Biochemist: The target is a Roadblock/LC7 domain-containing protein from an Armatimonadota bacterium: MEVSVLEAISRMLHIAVEEQGSTLYVQVGDGTEVILRGEESERRILKGPQRVFDQLRSRLLHMARLPAHDPSITREGEILYLVDGQMHTFLFRETRSLLDSRSRLLTLRCLTVE

The starting antibody Fv, numbered sequentially along each chain, is: VH: EVKLLESGPGLVQPSQTLSLTCTVSGFSLTSNSVSWVRQPPGKGLEWIAAILSDGREKYNSALKSRLSINRDTSKSQVFLKMNSLQTEDTAIYFCTRLLGVITLDYWGPGTMVTVSS VL: DIQMTQSPPSLSASLGDKVTITCQASQDIDKLLAWYQQKPGKAPRQLIRYANDLVLGTPSRFSGSGSGRDFSFSISNVASEDIASYYCLQTLTLFTFGAGTKLEIK

Predicted starting complex, target first:
């Protein structure tokens, strides 16, 4: 599972670089889904069991330098990651729902390289 | 492609029950929430109800006593019922996707409901 | 039980103007505020989420700002296609729309 989580993150970040302007989001429902949302469309790029959500969340929080426990409604951090020999910066956001304390929405977006 | 489409009776009489259906495609109801929003003619938007991806129901507090929301996940349908209709319930009713229980991102075209005798 | 006070209720602008619409929440809502555009006879379209995050496809002349209780939405260089009603929406607890702002071009 750890290798699968690291591979999932690598795939997510490579896609975010290839599809600049798009947003990746990670949600839980009948499992864990990673969705790529473009301007007029969205597609699922990964699907896994519900337990994968916590594993992805924990790793992404660590990469974004965010604490594991924080009561904030919205949290943001930057992730630095090497993609095809070039360093890229990604905006990570976690948003909690007060209507459903078990729900969290995670998003990733590649920031413009300067 | 994400789509939502409302259907309903058009014209209903006061005191009767409104039944609306939202048919969705491009996403699963077991992974996504759906919400209802209405707009009386010439007026603003009012959120009325949602059904969450796990089946829990949320309602506008002012309307809660008259509302019920449910779904058939196998048919990709969400149902809204509103009892004891009055002329003030005349509105366009929209269904919309509630992403992450945080924002309304995709909207149907809406269906007009007129409450008149 | 959050109330949203949106102002002004209507605006008249010339092409190329900058306009600003405000929303005030009755309590702290963090950044859980979105802005919607509704053209006559159409469903609303989301333009901005998280107070200042433009949805992909939203023209850059649109902007949002604010956190907590006070939020602003601006259109720079107003164009004829911007004729619409604009609504804020809070999503912290349940969902409350502002009363709306109708933008007309004179």
């Amino acid at each position: 599972m750890e290798v699968s989580v690291l591979e999932a993150i690598s795939r997510m970040l490579h896609i975010a670089v290839e599809e600049q302007g798009s947003t990746l989001y990670v949600q839980v429902g009948d499992g864990t889904e990673v969705i790529l949302r473009g301007e007029e469309s969205e597609r699922r790029i990964l699907k896994g069991p519900q337990r994968v959500f916590d594993q992805l969340r924990s790793r992404l929080l660590h990469m974004a330098r965010l604490p594991a426990h924080d009561p904030s409604i919205t949290r943001e951090g930057e992730i630095l990651y090497l993609v095809d020999g070039q360093m890229h910066t990604f905006l990570f956001r976690e948003t909690r729902s007060l209507l459903d304390s078990r729900s969290r929405l995670l998003t990733l977006r590649c920031l413009t390289v300067e | 492609e994400v789509k939502l489409l409302e259907s309903g009776p058009g014209l209903v009489q006061p005191s009767q029950t409104l039944s609306l259906t939202c048919t969705v495609s491009g996403f699963s109801l077991t992974s996504n929430s759906v919400s209802w929003v209405r707009q009386p003619p010439g007026k603003g938007l009012e959120w009325i109800a949602a059904i969450l991806s796990d089946g829990r129901e949320k309602y506008n507090s002012a309307l809660k006593s008259r509302l019920s929301i449910n779904r058939d996940t196998s048919k990709s349908q969400v149902f809204l019922k509103m009892n004891s209709l009055q002329t003030e319930d005349t509105a366009i009713y929209f269904c919309t996707r509630l992403l992450g229980v945080i924002t309304l991102d995709y909207w149907g075209p809406g269906t007009m409901v007129t409450v008149s005798s | 039980d959050i109330q949203m006070t949106q102002s002004p209720p209507s605006l008249s602008a010339s092409l190329g103007d900058k306009v600003t619409i405000t929303c005030q929440a009755s309590q702290d809502i963090d950044k859980l505020l979105a802005w919607y555009q509704q053209k006559p006879g159409k469903a609303p379209r989301q333009l901005i989420r998280y107070a200042n995050d433009l949805v992909l496809g939203t023209p850059s002349r649109f902007s949002g700002s604010g956190s907590g209780r006070d939020f602003s939405f601006s259109i720079s260089n107003v164009a004829s296609e911007d004729i619409a009603s604009y609504y804020c929406l809070q999503t912290l607890t349940l969902f409350t729309f502002g009363a709306g702002t109708k933008l007309e071009i004179k």

Structural biologist: Every structure and change in binding here is computed, not measured.

Biochemist: What happens with heavy-chain Arg56 to Glu and Arg97 to Phe, plus light-chain Asp30 to Asn?

Structural biologist: The design is predicted to bind far worse, with no reliable pose. In the parent sequence, CDR-H2 Arg56 and CDR-H3 Arg97 pair with target Asp100 and Glu42, while CDR-L1 Asp30 touches target Ile73. Losing both salt bridges may be the cost.

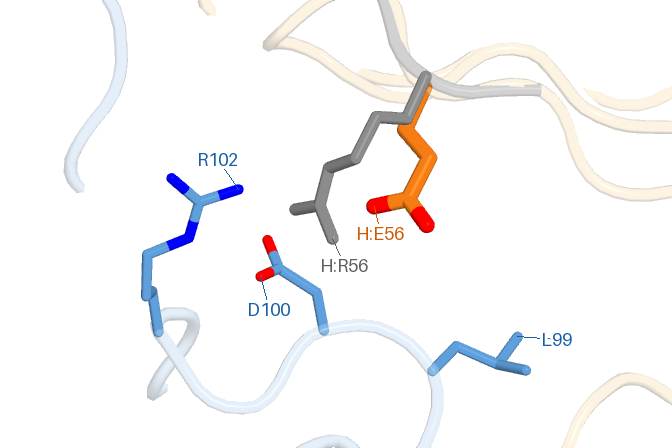
Heavy-chain Arg56 to Glu on the parent pose near target Asp100 and Arg102, with the old side chain gray, the new orange and the target blue. Here and below, any dashes link polar atoms that lie close in one sampled model; the text goes by what most predictions agree on, which may be fewer bonds.

Biochemist: And heavy-chain Leu99 to Val with light-chain Leu56 to Trp, Leu92 to Asn and Phe95 to Ala?

Structural biologist: It underperforms badly in silico and cannot be placed with confidence. Heavy-chain Leu99 had rested on target Tyr25 and Leu105, and the light-chain residues on target Gly38, Leu98 and Leu99, respectively. Disturbing so much packing is probably too costly.

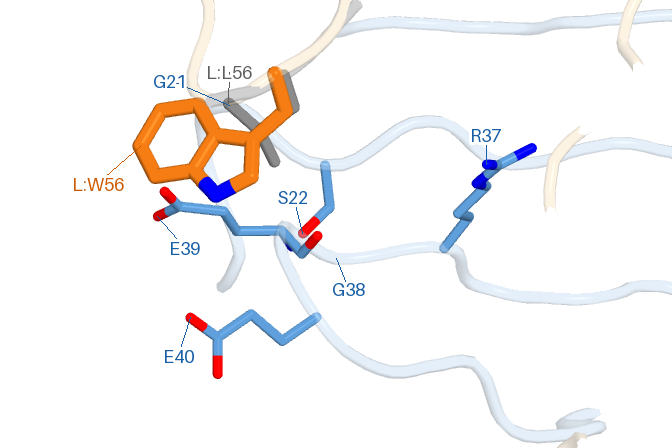
Light-chain Leu56 to Trp on the parent pose near target Gly21, Gly38 and Glu39.

Biochemist: What about heavy-chain Thr30 to Asn and light-chain Leu94 to Val?

Structural biologist: This is predicted to bind better and becomes the parent sequence. CDR-H1 position 30 still only grazes the target, and CDR-L3 Val94 loosens against target Leu99. Light-chain Asp30 gains a hydrogen bond to target Thr74, but the substituted residues' contacts don't explain the gain.

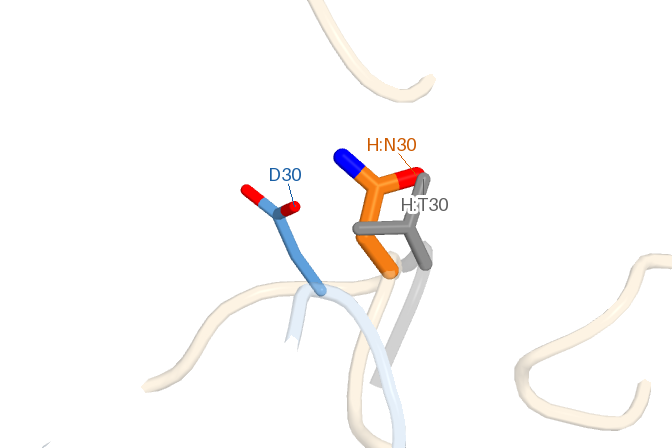
Heavy-chain Thr30 to Asn beside target Asp30.

Biochemist: Next, heavy-chain Ser31 to His and Arg56 to Trp, with light-chain Asp30 to Asn and Leu92 to Glu?

Structural biologist: Binding is far less likely, by the model, and no dependable pose emerges. Ser31 had hydrogen-bonded to target Glu33. Tryptophan cannot replace Arg56's salt bridge, and Glu92 would bring charge to nonpolar target Ile73 and Leu98; either could hurt.

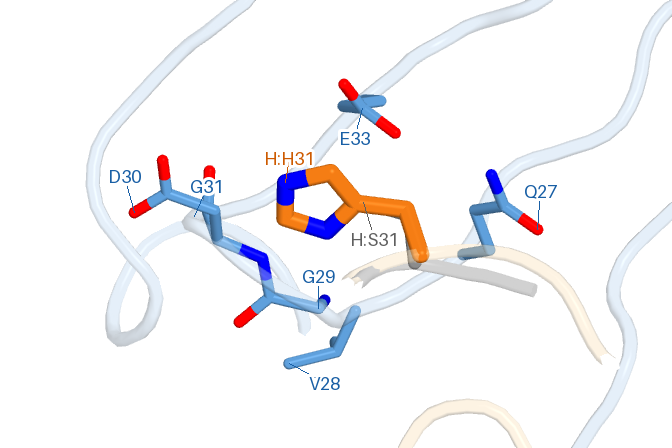
Heavy-chain Ser31 to His on the parent pose near target Asp30 and Glu33.

Biochemist: How about heavy-chain Tyr106 to Asp and light-chain Leu56 to Phe?

Structural biologist: Together they are predicted to be harmful. In CDR-H3, Asp106 trades tyrosine's packing on target Arg37 and Glu40 for a salt bridge to Arg37, but sits near target Glu42, which may repel it. Phe56, in CDR-L2, keeps leucine's contacts.

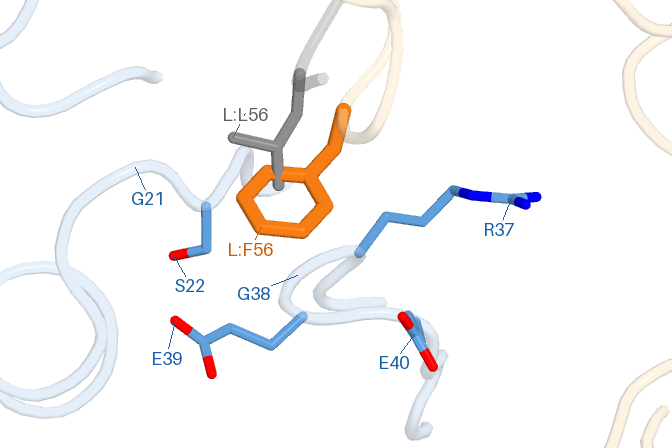
Light-chain Leu56 to Phe near target Gly21, Gly38 and Glu39.

Biochemist: And light-chain Leu56 to Phe with heavy-chain Tyr106 to His?

Structural biologist: That is predicted to bind much worse than the parent sequence. Phe56 packs as before, while His106 merely brushes target Arg37. Only position 106 differs from the previous design, so histidine seems poorer than aspartate, perhaps because it offers neither packing nor a salt bridge.

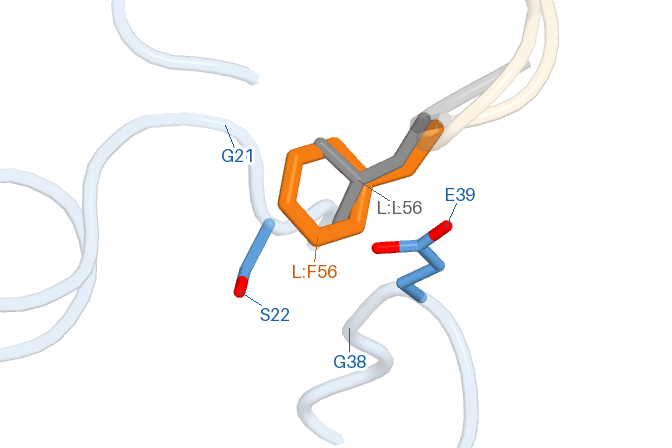
Light-chain Leu56 to Phe beside target Gly21, Ser22, Gly38 and Glu39.

Biochemist: What of heavy-chain Arg56 to Tyr, Lys58 to Glu and Ile102 to Gln, with light-chain Asp53 to Leu?

Structural biologist: The design underperforms severely in silico, without a credible pose. Lys58 had bonded to target Leu99's backbone, Ile102 packed against target Thr95, Ser97 and Leu105, and Asp53 paired with target Arg93 and Arg109. With Arg56 also gone, several likely anchors vanish together.

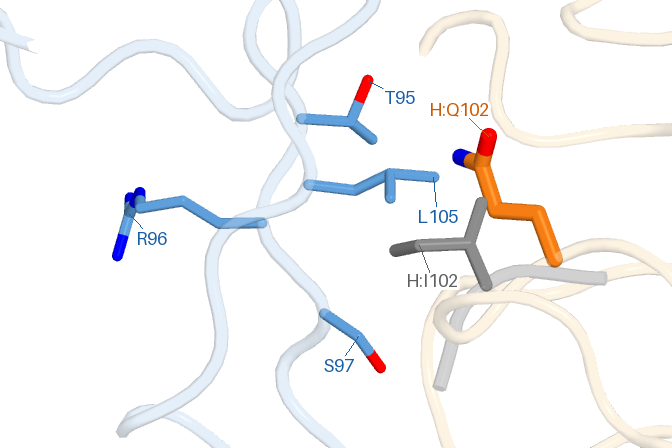
Heavy-chain Ile102 to Gln on the parent pose near target Thr95, Ser97 and Leu105.

Biochemist: Suppose we take heavy-chain Asp105 to Glu and light-chain Phe95 to Met?

Structural biologist: The pair is predicted to be very harmful. The pose shifts, the longer Glu105 loses aspartate's salt bridge to target Arg37, and Met95 hardly reaches target Leu99. Keeping charge and hydrophobicity apparently isn't enough when shape changes.

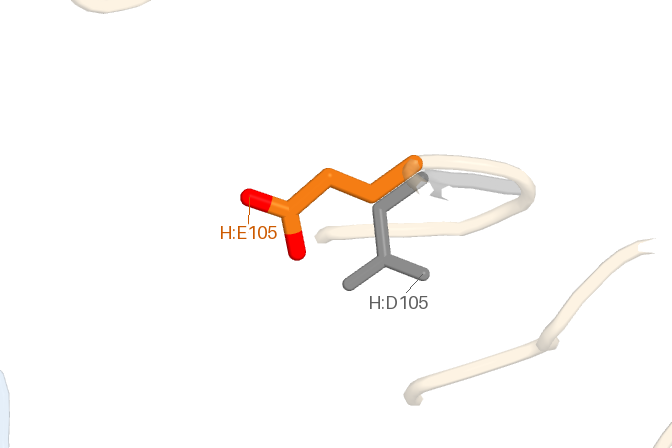
Heavy-chain Asp105 to Glu, with the parent laid onto the new pose and no target residue near enough to draw.

Biochemist: And heavy-chain Tyr106 to Trp with light-chain Asp53 to Glu and Val94 to Ile?

Structural biologist: It outperforms the parent sequence in silico and replaces it. Trp106 gives up a hydrogen bond to target Arg37 but extends its packing to target Ser41 and Glu42. Glu53 keeps both salt bridges, and Ile94 remains peripheral. The broader ring may help, though its effect isn't isolated.

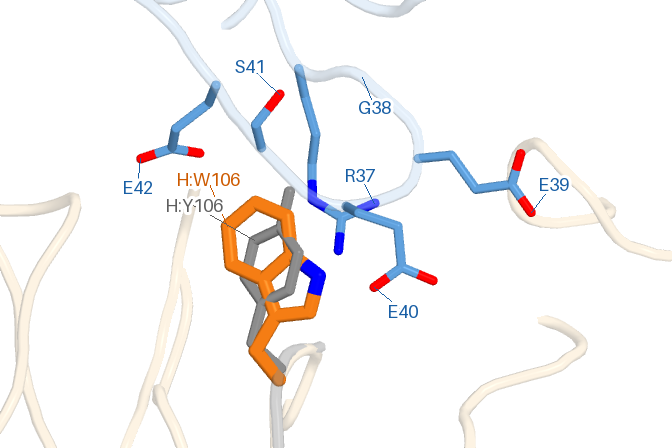
Heavy-chain Tyr106 to Trp beside target Arg37 through Glu42.

Biochemist: What follows from heavy-chain Asn32 to Tyr and Trp106 to Gln?

Structural biologist: The design is less likely to bind, by the model. CDR-H1 Tyr32 packs against target Gln27, which asparagine only skimmed, but Gln106 retains just a faint touch on target Arg37. The lost aromatic surface plausibly matters more.

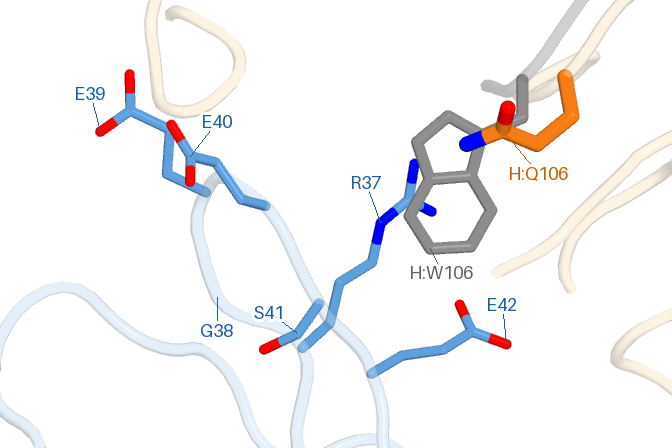
Heavy-chain Trp106 to Gln beside target Arg37 through Glu42.

Biochemist: Then heavy-chain Ser31 to Gln and Trp106 to Tyr, with light-chain Phe95 to Thr?

Structural biologist: Predicted binding is far worse. Gln31 adds packing but drops the hydrogen bond to target Glu33, Tyr106 only skims tryptophan's patch, and Thr95 leaves target Leu99. Each Phe95 replacement so far accompanies a large decline, suggesting its ring matters.

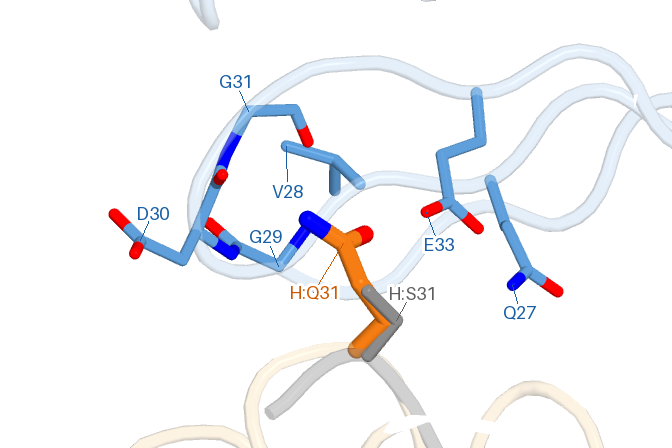
Heavy-chain Ser31 to Gln near target Gly29, Asp30 and Glu33.

Biochemist: How do heavy-chain Gly26 to Pro and Leu99 to Pro fare with light-chain Leu92 to Phe?

Structural biologist: They are predicted to be harmful. Phe92 preserves contact with target Ile73 and Leu98, but Pro99 loses leucine's packing on target Tyr25 and Leu105, and Pro26 loses a marginal contact. Proline might also constrain both loops.

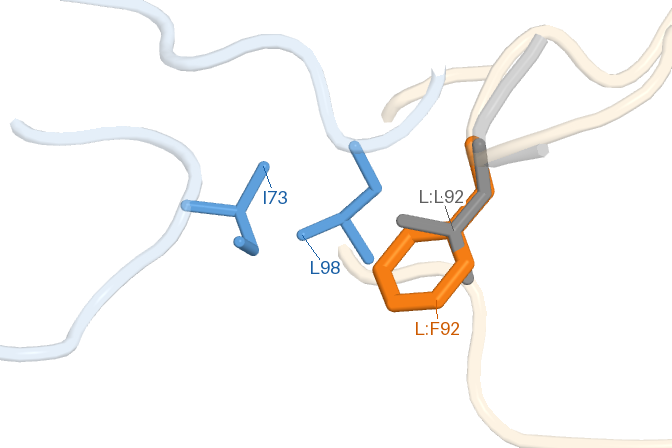
Light-chain Leu92 to Phe beside target Ile73 and Leu98.

Biochemist: And heavy-chain Asn32 to Leu and Leu52 to Phe?

Structural biologist: This underperforms in silico. Leu32 now packs against target Gln27 and Ile35, and CDR-H2 Phe52 spreads from target Asp100 to Asp30 and Leu99. However, heavy-chain Trp106 loses most of its packing, so added bulk here may cost fit elsewhere.

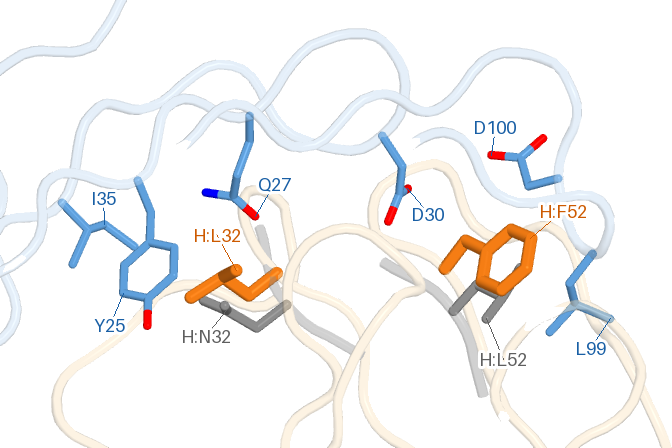
Heavy-chain Leu52 to Phe and Asn32 to Leu near target Gln27, Ile35 and Asp100.

Biochemist: What about heavy-chain Ser33 to Arg and Arg97 to Tyr, with light-chain Tyr50 to Met and Thr93 to Asp?

Structural biologist: The model makes this more likely to bind, so it becomes the parent sequence. Where serine had no stable contact, Arg33 salt-bridges target Asp30 and hydrogen-bonds to target Gln27. Tyr97 gives up bonds to target Tyr25 and Glu42 for one to Arg44, and removes a positive charge near target Arg37. Met50 keeps packing on target Arg93 and Thr95 without tyrosine's hydrogen bond, and Asp93 settles against target Leu98. Better charge matching may explain it, though no substitution earns the credit alone.

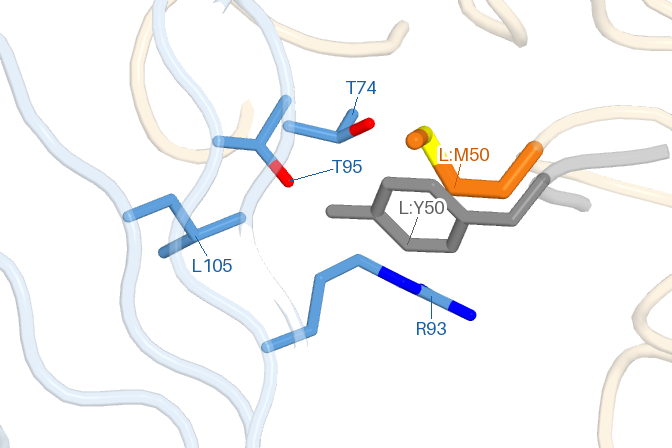
Light-chain Tyr50 to Met near target Thr74, Arg93 and Thr95.

Biochemist: Next, heavy-chain Ser31 to Ala, Leu99 to Gln and Gly100 to Ala, plus light-chain Met50 to Phe?

Structural biologist: It is predicted to bind far worse. Ala31 lets go of target Gln27 and Glu33, polar Gln99 scarcely meets target Tyr25, Ala100 loses a backbone bond to target Ser103, and Phe50 leaves target Thr95. The losses probably add up.

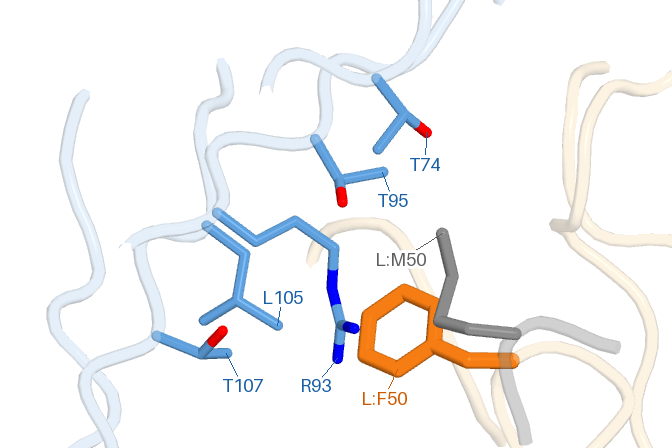
Light-chain Met50 to Phe near target Arg93 and Thr95.

Biochemist: And heavy-chain Asn32 to Ile with light-chain Leu92 to Val?

Structural biologist: That underperforms in silico. Asn32 now bonds to target Gln27, Glu33 and Arg44, which isoleucine's side chain cannot do. The shorter Val92 loses target Ile73 and a backbone bond to target Leu99. Either loss could be responsible.

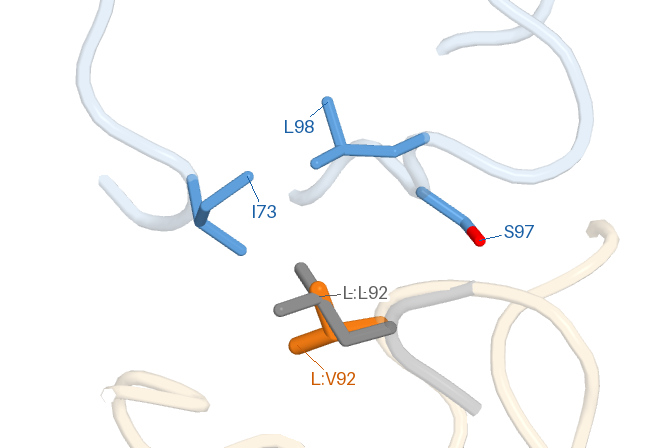
Light-chain Leu92 to Val near target Ile73, Ser97 and Leu98.

Biochemist: Which design is best overall?

Structural biologist: The one carrying heavy-chain Asn30, Arg33, Tyr97 and Trp106 with light-chain Met50, Glu53, Asp93 and Ile94. It is predicted to bind far better than the start: VH: EVKLLESGPGLVQPSQTLSLTCTVSGFSLNSNRVSWVRQPPGKGLEWIAAILSDGREKYNSALKSRLSINRDTSKSQVFLKMNSLQTEDTAIYFCTYLLGVITLDWWGPGTMVTVSS VL: DIQMTQSPPSLSASLGDKVTITCQASQDIDKLLAWYQQKPGKAPRQLIRMANELVLGTPSRFSGSGSGRDFSFSISNVASEDIASYYCLQTLDIFTFGAGTKLEIK

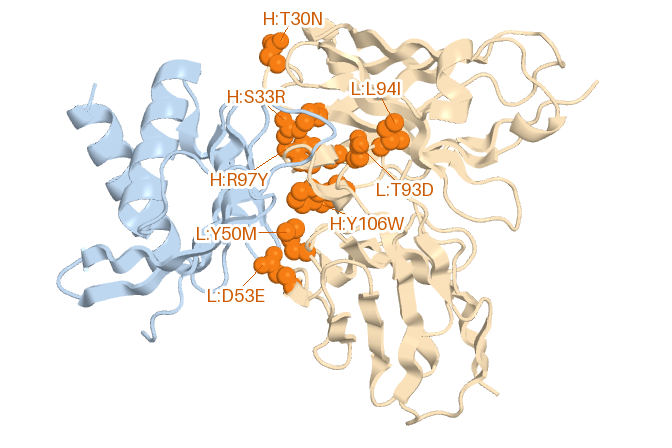
The final complex, with the target pale blue, the binder pale orange and side chains differing from the start as orange spheres.

Biochemist: What does this target want from a binder?

Structural biologist: The predictions favor matched charges around hydrophobic packing, although substitutions came in groups, so individual preferences are inferred. Heavy-chain Arg33 and Arg56 meet target Asp30 and Asp100, heavy-chain Asp105 meets target Arg37, and an acid at light-chain 53 meets target Arg93 and Arg109. Heavy-chain Leu99 and Ile102 cover target Tyr25, Thr95 and Leu105, while light-chain Leu92 and Phe95 hold target Ile73, Leu98 and Leu99. Heavy-chain Ser31, Asn32 and Tyr97 supply hydrogen bonds around target Gln27, Glu33 and Arg44. Tryptophan at heavy-chain 106 accompanied a gain, though its packing fades in the final pose.

The predictions argue against removing heavy-chain Arg56, lengthening heavy-chain Asp105, making heavy-chain Asn32 hydrophobic, or shrinking the nonpolar side chains at heavy-chain 99 and light-chain 92 and 95.